# Shaping a minibinder against a SirA family protein

The starting design is an 87-residue minibinder that rests its third and fourth helices against a SirA family protein from Pseudomonadota. The target sequence may be just one domain of that protein.

Target sequence: MAEYTLDARRLLCPLPVIRVQTRVAELMPGDTLRVHCTDPGALLDIPAWCRVHGHRVLESHQDAGEVSLVILIQTNEATTR

Starting binder: SRKEAKKVFKELKNLLKGKVTGKDARNALKKVRKLVEKKEDKDAKKLFKFLEELLEEMIKENGEDNVAAMKSFLQRLINFIKIFFLQ

Predicted starting complex, target first:
């Protein structure tokens, strides 16, 4: 199980979701992905995307104009694309 | 076409100036769907499908009359058009 980081800062919603979709397709169930964003709408969009695709948000934080989320990958995205 | 996308983009920006309801947001989705159907872009289609699902969740959580929530969704459509159709 590996931990990864994704930079989605300076992207207006809903664009961070594209970066998440692309990156998660490269990951395995059990991996975690830390996503960094600046648009606070990501706190709505990314958890919604995770619910649709069967992943779990482990953490979310907002600090100094930045937002981060940690996603636990729980399904293979090849069947949902 | 780019001209169609500019027309929809301007229409949505004008909607932001007033009250935006769930009905307005659903109508906006229908207009953007027509643009997406013509586009050969798998990422645009996947993201648009997510946006359809997102609107229904936002309506369930906030109600059709929550103007701030509906404007927030409409801004997402505007950003989507700009990136996939105007750049």
């Amino acid at each position: 199980m590996a931990e990864y980081t994704l930079d989605a800062r300076r992207l207006l919603c809903p664009l961070p979701v594209i970066r998440v979709q692309t990156r998660v397709a490269e990951l395995m169930p059990g991996d975690t992905l830390r996503v960094h964003c600046t648009d606070p709408g990501a706190l709505l969009d990314i958890p919604a995307w995770c619910r649709v695709h069967g992943h779990r948000v482990l953490e979310s934080h907002q600090d100094a104009g930045e937002v981060s989320l940690v996603i636990l990958i729980q399904t293979n995205e090849a069947t949902t694309r | 076409s780019r001209k169609e996308a500019k027309k929809v983009f301007k229409e949505l920006k004008n909607l932001l100036k007033g009250k935006v309801t769930g009905k307005d947001a659903r109508n906006a989705l229908k207009k953007v769907r027509k643009l997406v159907e013509k586009k050969e872009d798998k990422d645009a289609k996947k993201l648009f499908k997510f946006l359809e699902e997102l609107l229904e969740e936002m309506i369930k959580e906030n109600g059709e009359d929550n103007v701030a929530a509906m404007k927030s969704f409409l801004q997402r459509l505007i950003n989507f058009i700009k990136i996939f159709f105007l750049q």

All structures here are computed, and each verdict on binding is a prediction from the modeled interface, with nothing measured.

From the binder's helix 3, Leu47 and Leu51 meet a nonpolar target patch around Pro14, while Phe50 lies against target Val17, Asp45, Ala48 and Trp49. Farther along, Glu53 meets target Val52, Leu54 and Met58 cover target Leu44, and Glu57 forms a salt bridge with target Arg51.

From helix 4, Arg76 forms a salt bridge with target Asp45 and a hydrogen bond to the backbone of target Gly41. The binder's Asn79 bonds to the backbone of target Cys13, and its Ile83 and Phe84 reach target Leu15 and Ile18, respectively.

Each step mutates the binder and is compared with the baseline, the best design up to that point.

## 1. Leu51Val and Phe84Tyr

Leu51 touches target Pro14, and Phe84 touches target Ile18. What happens when Leu51Val shortens the first and Phe84Tyr adds a hydroxyl to the second?

Predicted binding is greatly reduced, and both mutations are dropped. Val51 has no stable hold on the target, Tyr84 only grazes Ile18, and the binder's Arg76 loses target Pro14. Thinner coverage of the proline is a plausible cause, though this pair alone cannot assign the blame.

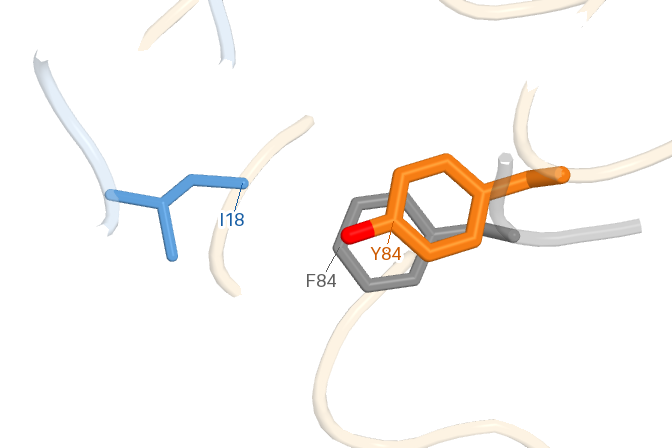
Phe84Tyr beside target Ile18, with the old side chain in gray, the new one in orange and the target in blue. Dashes in these pictures mark polar contacts in a single prediction; a bond that most other predictions lack is treated as absent in the text.

## 2. Phe84Tyr

Phe84 is back against target Ile18 in helix 4. What does Phe84Tyr do by itself?

It leaves predicted binding essentially unchanged, so the baseline stays. Tyr84 brushes target Leu15 and Ile18, while the binder's Asp43 picks up contact with Ile18. Since tyrosine is tolerated, Leu51Val becomes the likely cause of the loss in step 1.

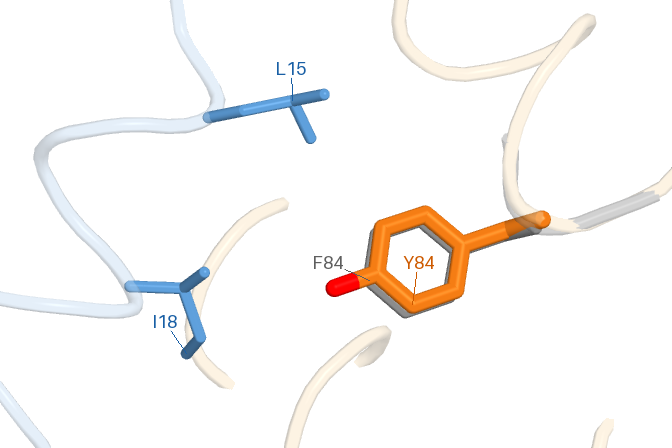
Phe84Tyr with target Leu15 and Ile18.

## 3. Leu47His

Leu47, in helix 3, lies against target Pro14, Val17 and Ile18. How does the polar ring of Leu47His fare there?

Predicted binding is sharply reduced, and the mutation is discarded. His47 keeps Ile18 and makes a hydrogen bond to target Gln21, but gives up Pro14 and Val17. A rigid, polar ring probably fits this nonpolar patch poorly, at a cost the new bond does not repay.

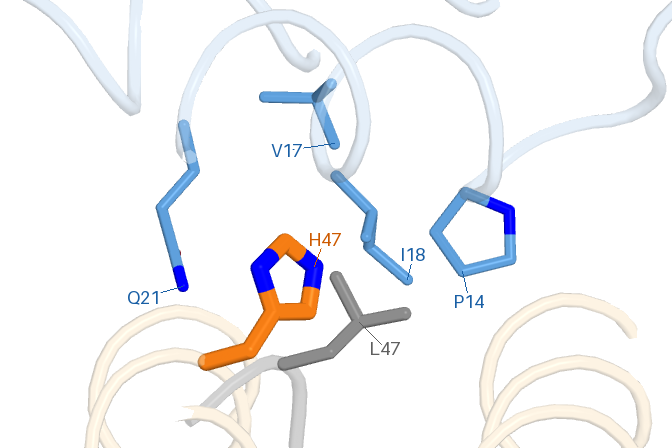
Leu47His among target Pro14, Val17, Ile18 and Gln21.

## 4. Leu47Gly

Leu47Gly removes the side chain that touches target Pro14, Val17 and Ile18. What follows from emptying the position?

Predicted binding is about the same, and leucine stays. Gly47 merely skims target Ile18 and Gln21, but other binder residues engage: Asp43 hydrogen-bonds to target Thr22, Lys46 makes a backbone hydrogen bond with target Gln21, and Phe80 settles against target Pro14. These gains may offset the missing leucine.

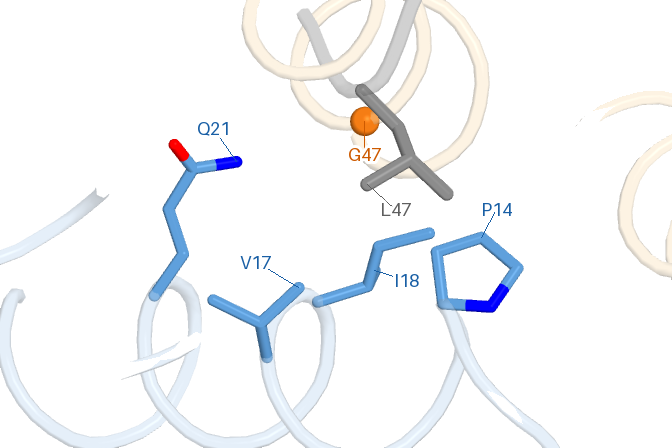
Leu47Gly with target Pro14, Val17, Ile18 and Gln21.

## 5. Lys46Leu

Lys46, in helix 3, makes only glancing contact with target Gln21. Does trading its charge for a nonpolar side chain, Lys46Leu, matter?

There is no real change in predicted binding, and the mutation is not kept. Leu46 touches Gln21 just as lightly, so it seems to find little surface to bury.

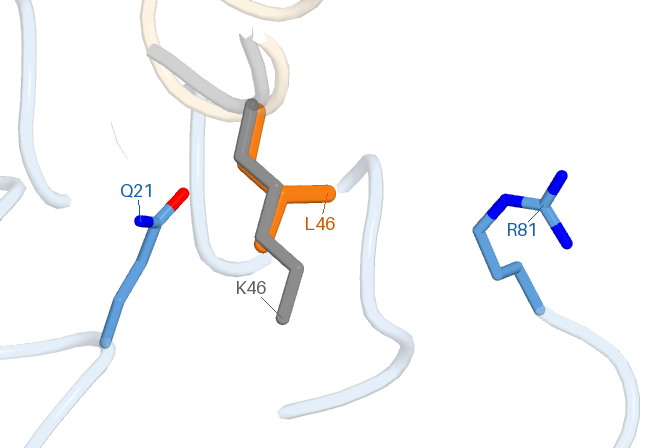
Lys46Leu near target Gln21 and Arg81.

## 6. Glu53Met and Phe80Leu

Glu53, in helix 3, rests on target Val52, and Phe80, in helix 4, grazes target Pro14. What do Glu53Met and Phe80Leu do together?

Predicted binding is improved, and this pair becomes the baseline. Met53 still meets Val52, Leu80 has no lasting target contact, and the binder's Phe84 shifts from target Ile18 to Leu15. Removing a charge from beside a valine may help, as may reducing the bulk at position 80, but neither mutation can claim the credit alone.

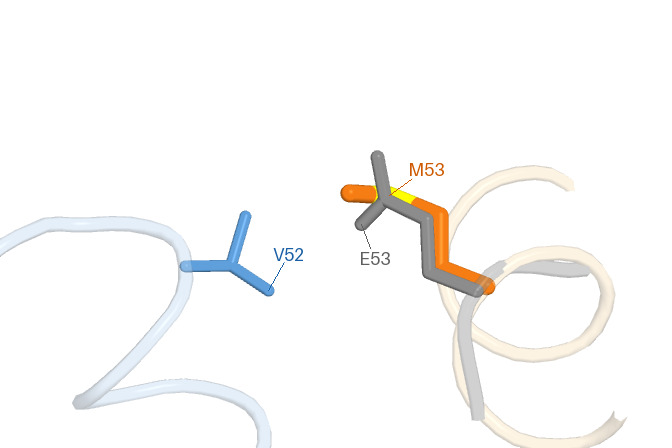
Glu53Met beside target Val52.

## 7. Phe50Tyr and Phe84Met

Phe50 sits against target Val17, Asp45, Ala48 and Trp49, and Phe84 now touches target Leu15. How does the interface respond to Phe50Tyr with Phe84Met?

The pair is rejected, with predicted binding much reduced. Tyr50 hydrogen-bonds to Asp45 and adds target Pro14 and Ile18 but leaves Ala48, while Met84 loses its hold on the target. The hydroxyl may pull the ring from its seat, or the lost Leu15 contact may be responsible. Either way, a new hydrogen bond does not guarantee a gain.

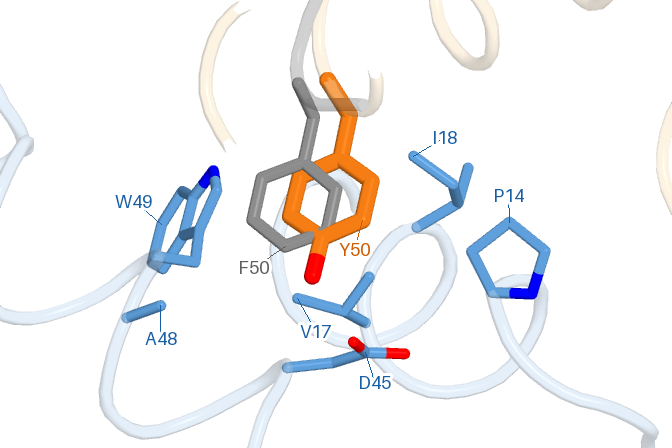
Phe50Tyr among target Pro14, Val17, Ile18, Asp45, Ala48 and Trp49.

## 8. Phe9Tyr and Glu57Asp

Phe9, in helix 1, has no regular target contact, whereas Glu57 pairs with target Arg51. What comes of Phe9Tyr together with the shorter acid of Glu57Asp?

Predicted binding is reduced, and neither is kept. Asp57 retains the salt bridge and Tyr9 stays clear of the target, so the contacts do not explain the loss. A strained bridge or a disturbance within the binder is possible.

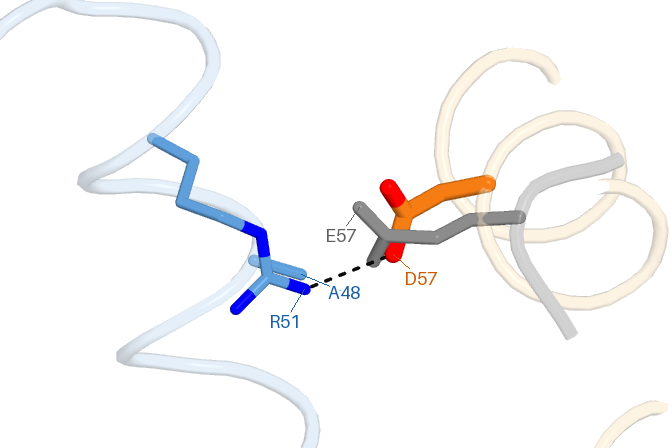
Glu57Asp with target Ala48 and Arg51.

## 9. Asn79Asp

Asn79, in helix 4, touches target Leu12 and hydrogen-bonds to the backbone of target Cys13. Asn79Asp keeps the shape but swaps an amide for an acid. What is the effect?

Predicted binding is greatly reduced, and asparagine stays. The model can no longer place the binder reliably, so no new contacts can be read. Aspartate lacks asparagine's hydrogen-bond donor and brings a charge up to the target's loop, either of which could explain the result.

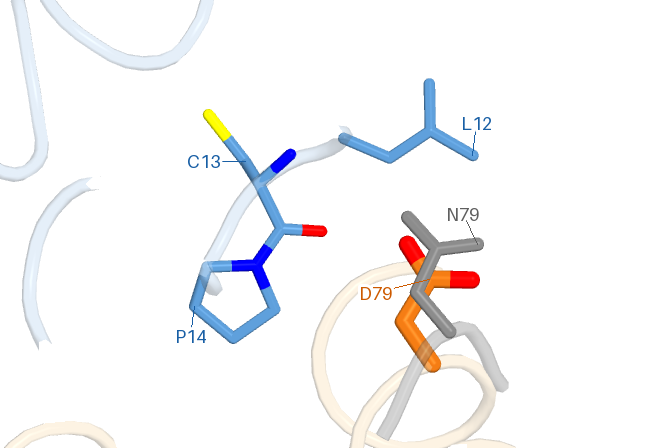
Asn79Asp by target Leu12, Cys13 and Pro14.

## 10. Leu47Phe and Ile83Met

In this baseline, Leu47 touches target Pro14, Leu15, Val17 and Ile18, and Ile83 touches target Leu15. Where do Leu47Phe and Ile83Met, both still nonpolar, take the design?

They bring a large reduction in predicted binding and are discarded. Phe47 misses Val17, while Met83 keeps Leu15. Elsewhere, the binder's Phe50 loses target Ala48 and its Phe84 loses Leu15. A ring at position 47 may crowd the interface, echoing histidine, though the methionine could also contribute.

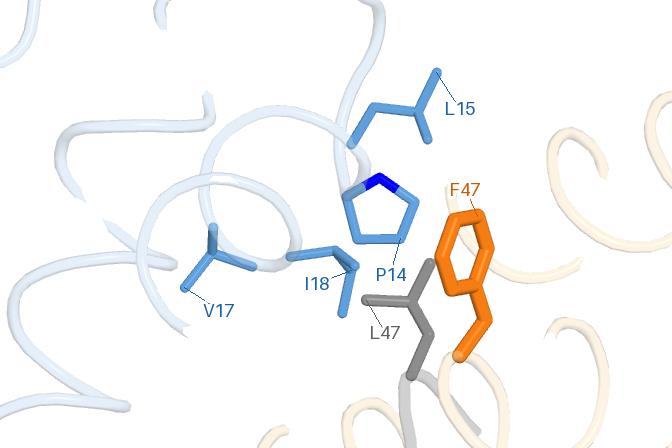
Leu47Phe against target Pro14, Leu15, Val17 and Ile18.

## 11. Lys39Thr

Lys39 lies in a binder loop and has no consistent contact with the target. What does Lys39Thr do from there?

Predicted binding is severely reduced, so lysine is retained. The variant has no dependable modeled position on the target. Contacts offer no explanation, although the loop may help to position helix 3.

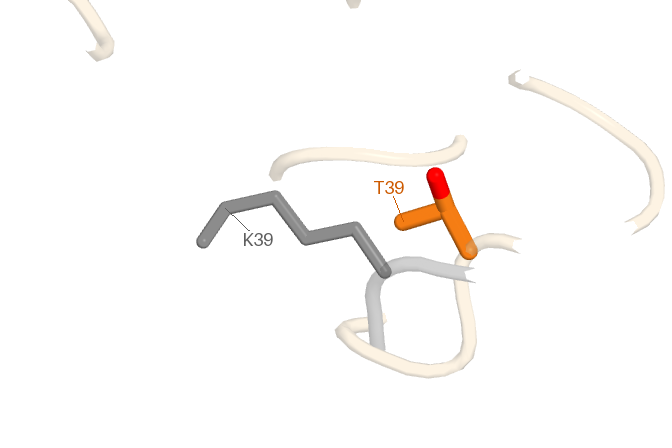
Lys39Thr, with the variant laid onto the earlier design's pose and no target residue close enough to draw.

## 12. Leu51Ile and Asn79Thr

Leu51 meets target Pro14, while Asn79 holds target Leu12 and the Cys13 backbone. How do two side chains that branch near the backbone, from Leu51Ile and Asn79Thr, compare?

Predicted binding is far reduced, and the baseline stands. Ile51 still touches Pro14, but Thr79 moves to target Pro14 and Leu15, without the hydrogen bond. The binder's Arg76 loses close packing with target Asp45, and its Phe84 leaves Leu15. The missing bond is a suspect, but the two effects are entangled.

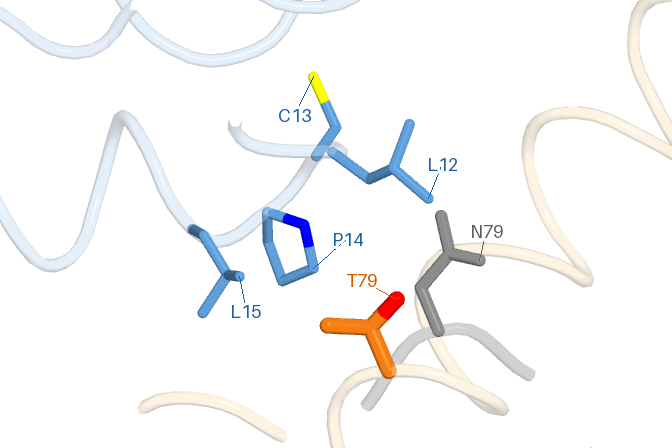
Asn79Thr with target Leu12, Cys13, Pro14 and Leu15.

## 13. Ile83Met

Ile83 rests on target Leu15 near the end of helix 4. What does Ile83Met do alone?

Predicted binding is effectively unchanged, and isoleucine stays. Met83 keeps the Leu15 contact, although the binder's Phe84 loses it. Either nonpolar side chain seems to serve, which points to Leu47Phe as the main problem in step 10.

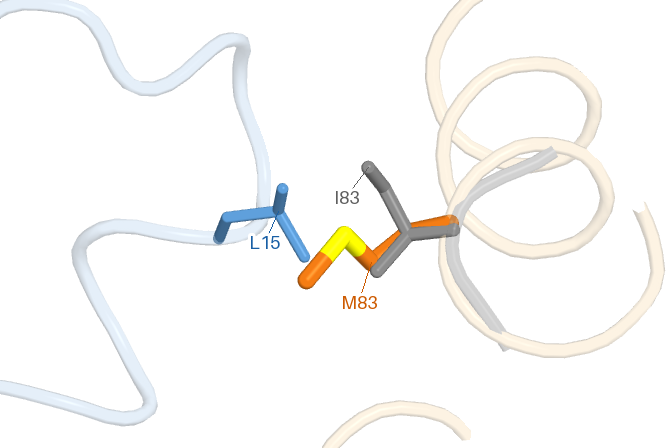
Ile83Met beside target Leu15.

## 14. Phe50Ala and Asn79His

Phe50 spans target Val17, Asp45, Ala48 and Trp49, and Asn79 engages target Leu12 and Cys13. What happens when Phe50Ala removes one ring and Asn79His introduces another?

The reduction in predicted binding is large, and both are dropped. No trustworthy arrangement of the complex emerges. Losing a broad aromatic contact or disturbing the backbone hydrogen bond might each suffice, and this step cannot separate them.

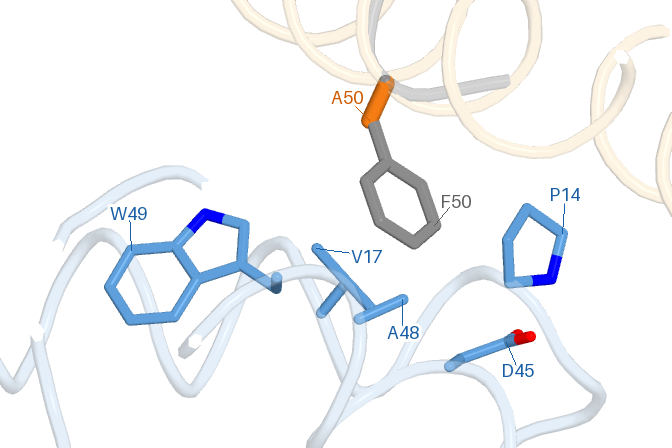
Phe50Ala, with the variant laid onto the earlier design's pose, near target Pro14, Val17, Asp45, Ala48 and Trp49.

## 15. Met53Ala

Met53 lies against target Val52. How does cutting it back to a methyl group, Met53Ala, affect the design?

Predicted binding holds roughly steady, and methionine remains. Ala53 just brushes Val52, and the binder's Phe84 slips off target Leu15. Methionine's length therefore seems dispensable, so the gain in step 6 may owe more to removing glutamate or to Phe80Leu.

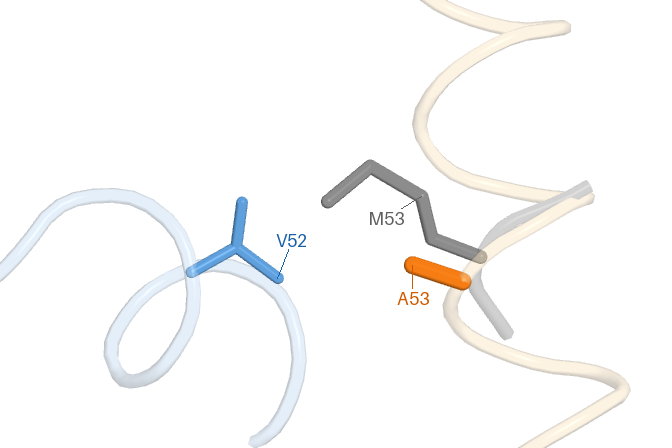
Met53Ala beside target Val52.

## 16. Glu40Gly and Met70Leu

Neither Glu40, in a loop, nor Met70, in helix 4, keeps contact with the target. What results from Glu40Gly with Met70Leu?

Predicted binding is reduced, and the pair is set aside. The new residues do not engage the target either, leaving the loss unexplained by contacts. A looser loop or altered packing within the binder could be involved.

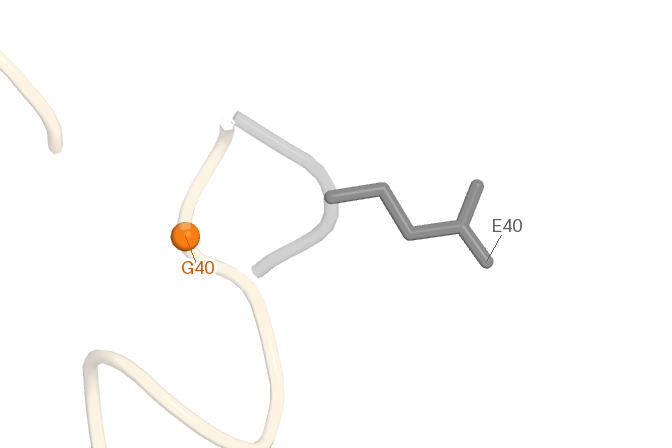
Glu40Gly, with the old binder laid onto the new pose and no target residue near enough to draw.

## 17. Leu51Ile

Leu51 touches target Pro14, and Leu51Ile simply moves a branch in that side chain. Does the target distinguish the isomers?

It appears to: predicted binding is greatly reduced, and leucine stays. Ile51 still touches Pro14, so the contacts alone do not show why. Like valine, isoleucine branches close to the backbone, which may suit the helix or the fit less well. This mutation could account for step 12 without any help from Asn79Thr.

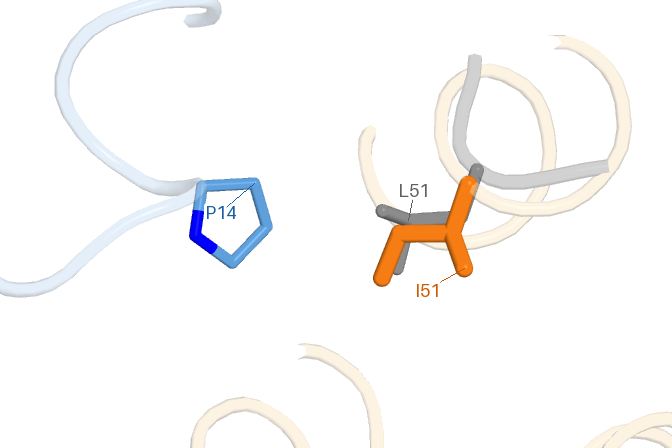
Leu51Ile beside target Pro14.

## 18. Leu47Gly

Leu47 touches target Pro14, Leu15, Val17 and Ile18. What does Leu47Gly do now that the binder carries Met53 and Leu80?

This time predicted binding is improved, and glycine joins the baseline. Gly47 only skims Ile18, while the binder's Lys46 hydrogen-bonds to target Thr22 and its Phe84 regains Ile18. In exchange, Phe50 gives up target Ala48 and Arg76 gives up target Pro14. Removing bulk probably lets the helices settle differently. The contrast with step 4 shows that a mutation's value can depend on its background.

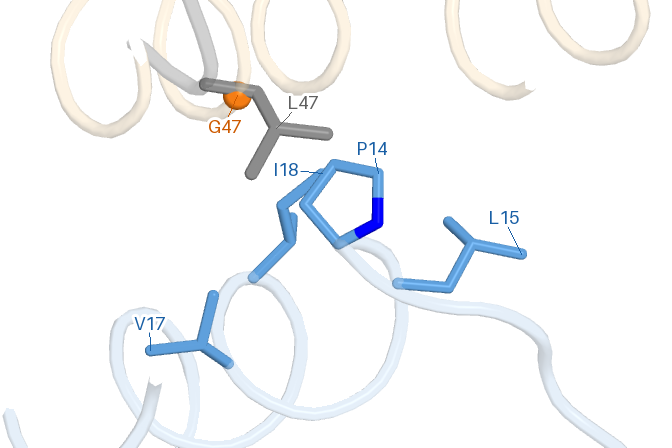
Leu47Gly with target Pro14, Leu15, Val17 and Ile18.

## 19. Leu51Phe

Leu51 still meets target Pro14, now one helical turn from Gly47. How does the larger side chain of Leu51Phe fare?

Predicted binding is strongly reduced, and leucine is kept. Phe51 reaches target Cys13 as well as Pro14, and the binder's Arg76 gains target Leu44. However, Met53 loses target Ala48, and Asn79 loses both target Leu12 and its bond to the Cys13 backbone. The ring probably pushes the target's loop and Asn79 apart.

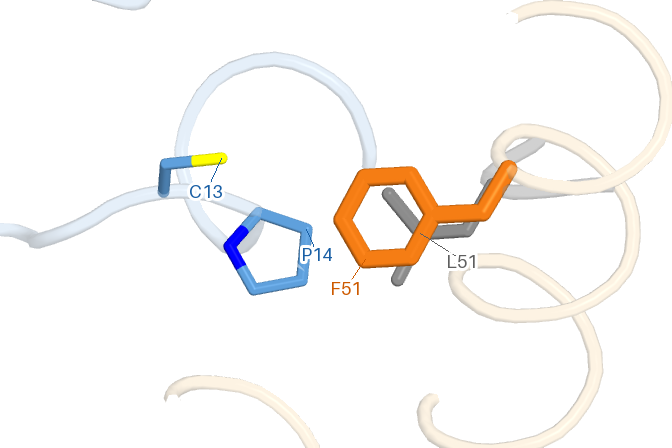
Leu51Phe against target Cys13 and Pro14.

## What the target wants

The best design carries Leu47Gly, Glu53Met and Phe80Leu. Its predicted binding is greatly improved over the start, and its interface is modeled with confidence.

Final binder: SRKEAKKVFKELKNLLKGKVTGKDARNALKKVRKLVEKKEDKDAKKGFKFLEMLLEEMIKENGEDNVAAMKSFLQRLINLIKIFFLQ

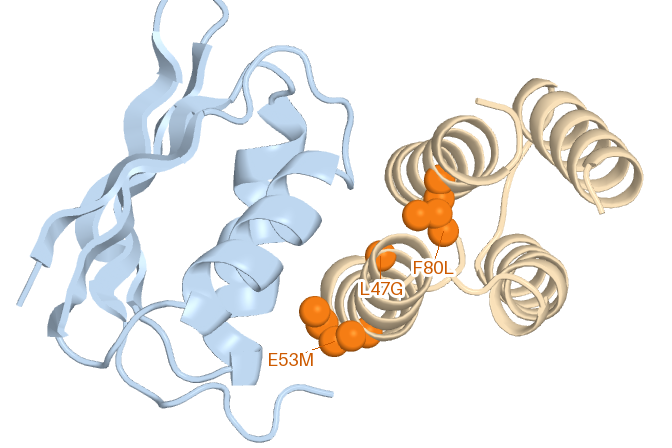
The whole final complex, with the target in pale blue, the binder in pale orange and the side chains that differ from the start as orange spheres.

The predictions favor a precise fit around the target's Leu12 to Pro14 loop. Binder position 51 wants leucine over valine, isoleucine or phenylalanine. Position 79 favors asparagine, bonded to the target's Cys13 backbone, and rejects aspartate. Phe50 is worth keeping against target Val17, Asp45 and Trp49, although its replacements were only tried alongside other mutations.

Position 47 does best with glycine once Met53 and Leu80 are present, and rings there should be avoided. Position 53 accepts methionine or alanine beside target Val52. Near target Leu15 and Ile18, position 83 tolerates isoleucine or methionine, and position 84 tolerated tyrosine in the starting design.

The modeled interface also rests on the binder's salt bridges, from Arg76 to target Asp45 and from Glu57 to target Arg51, and on Leu54 and Met58 covering target Leu44, though none was mutated alone. Finally, the predictions favor caution away from the interface, especially at the binder's Lys39, and give no reason to trade a good fit for extra bulk or a new hydrogen bond.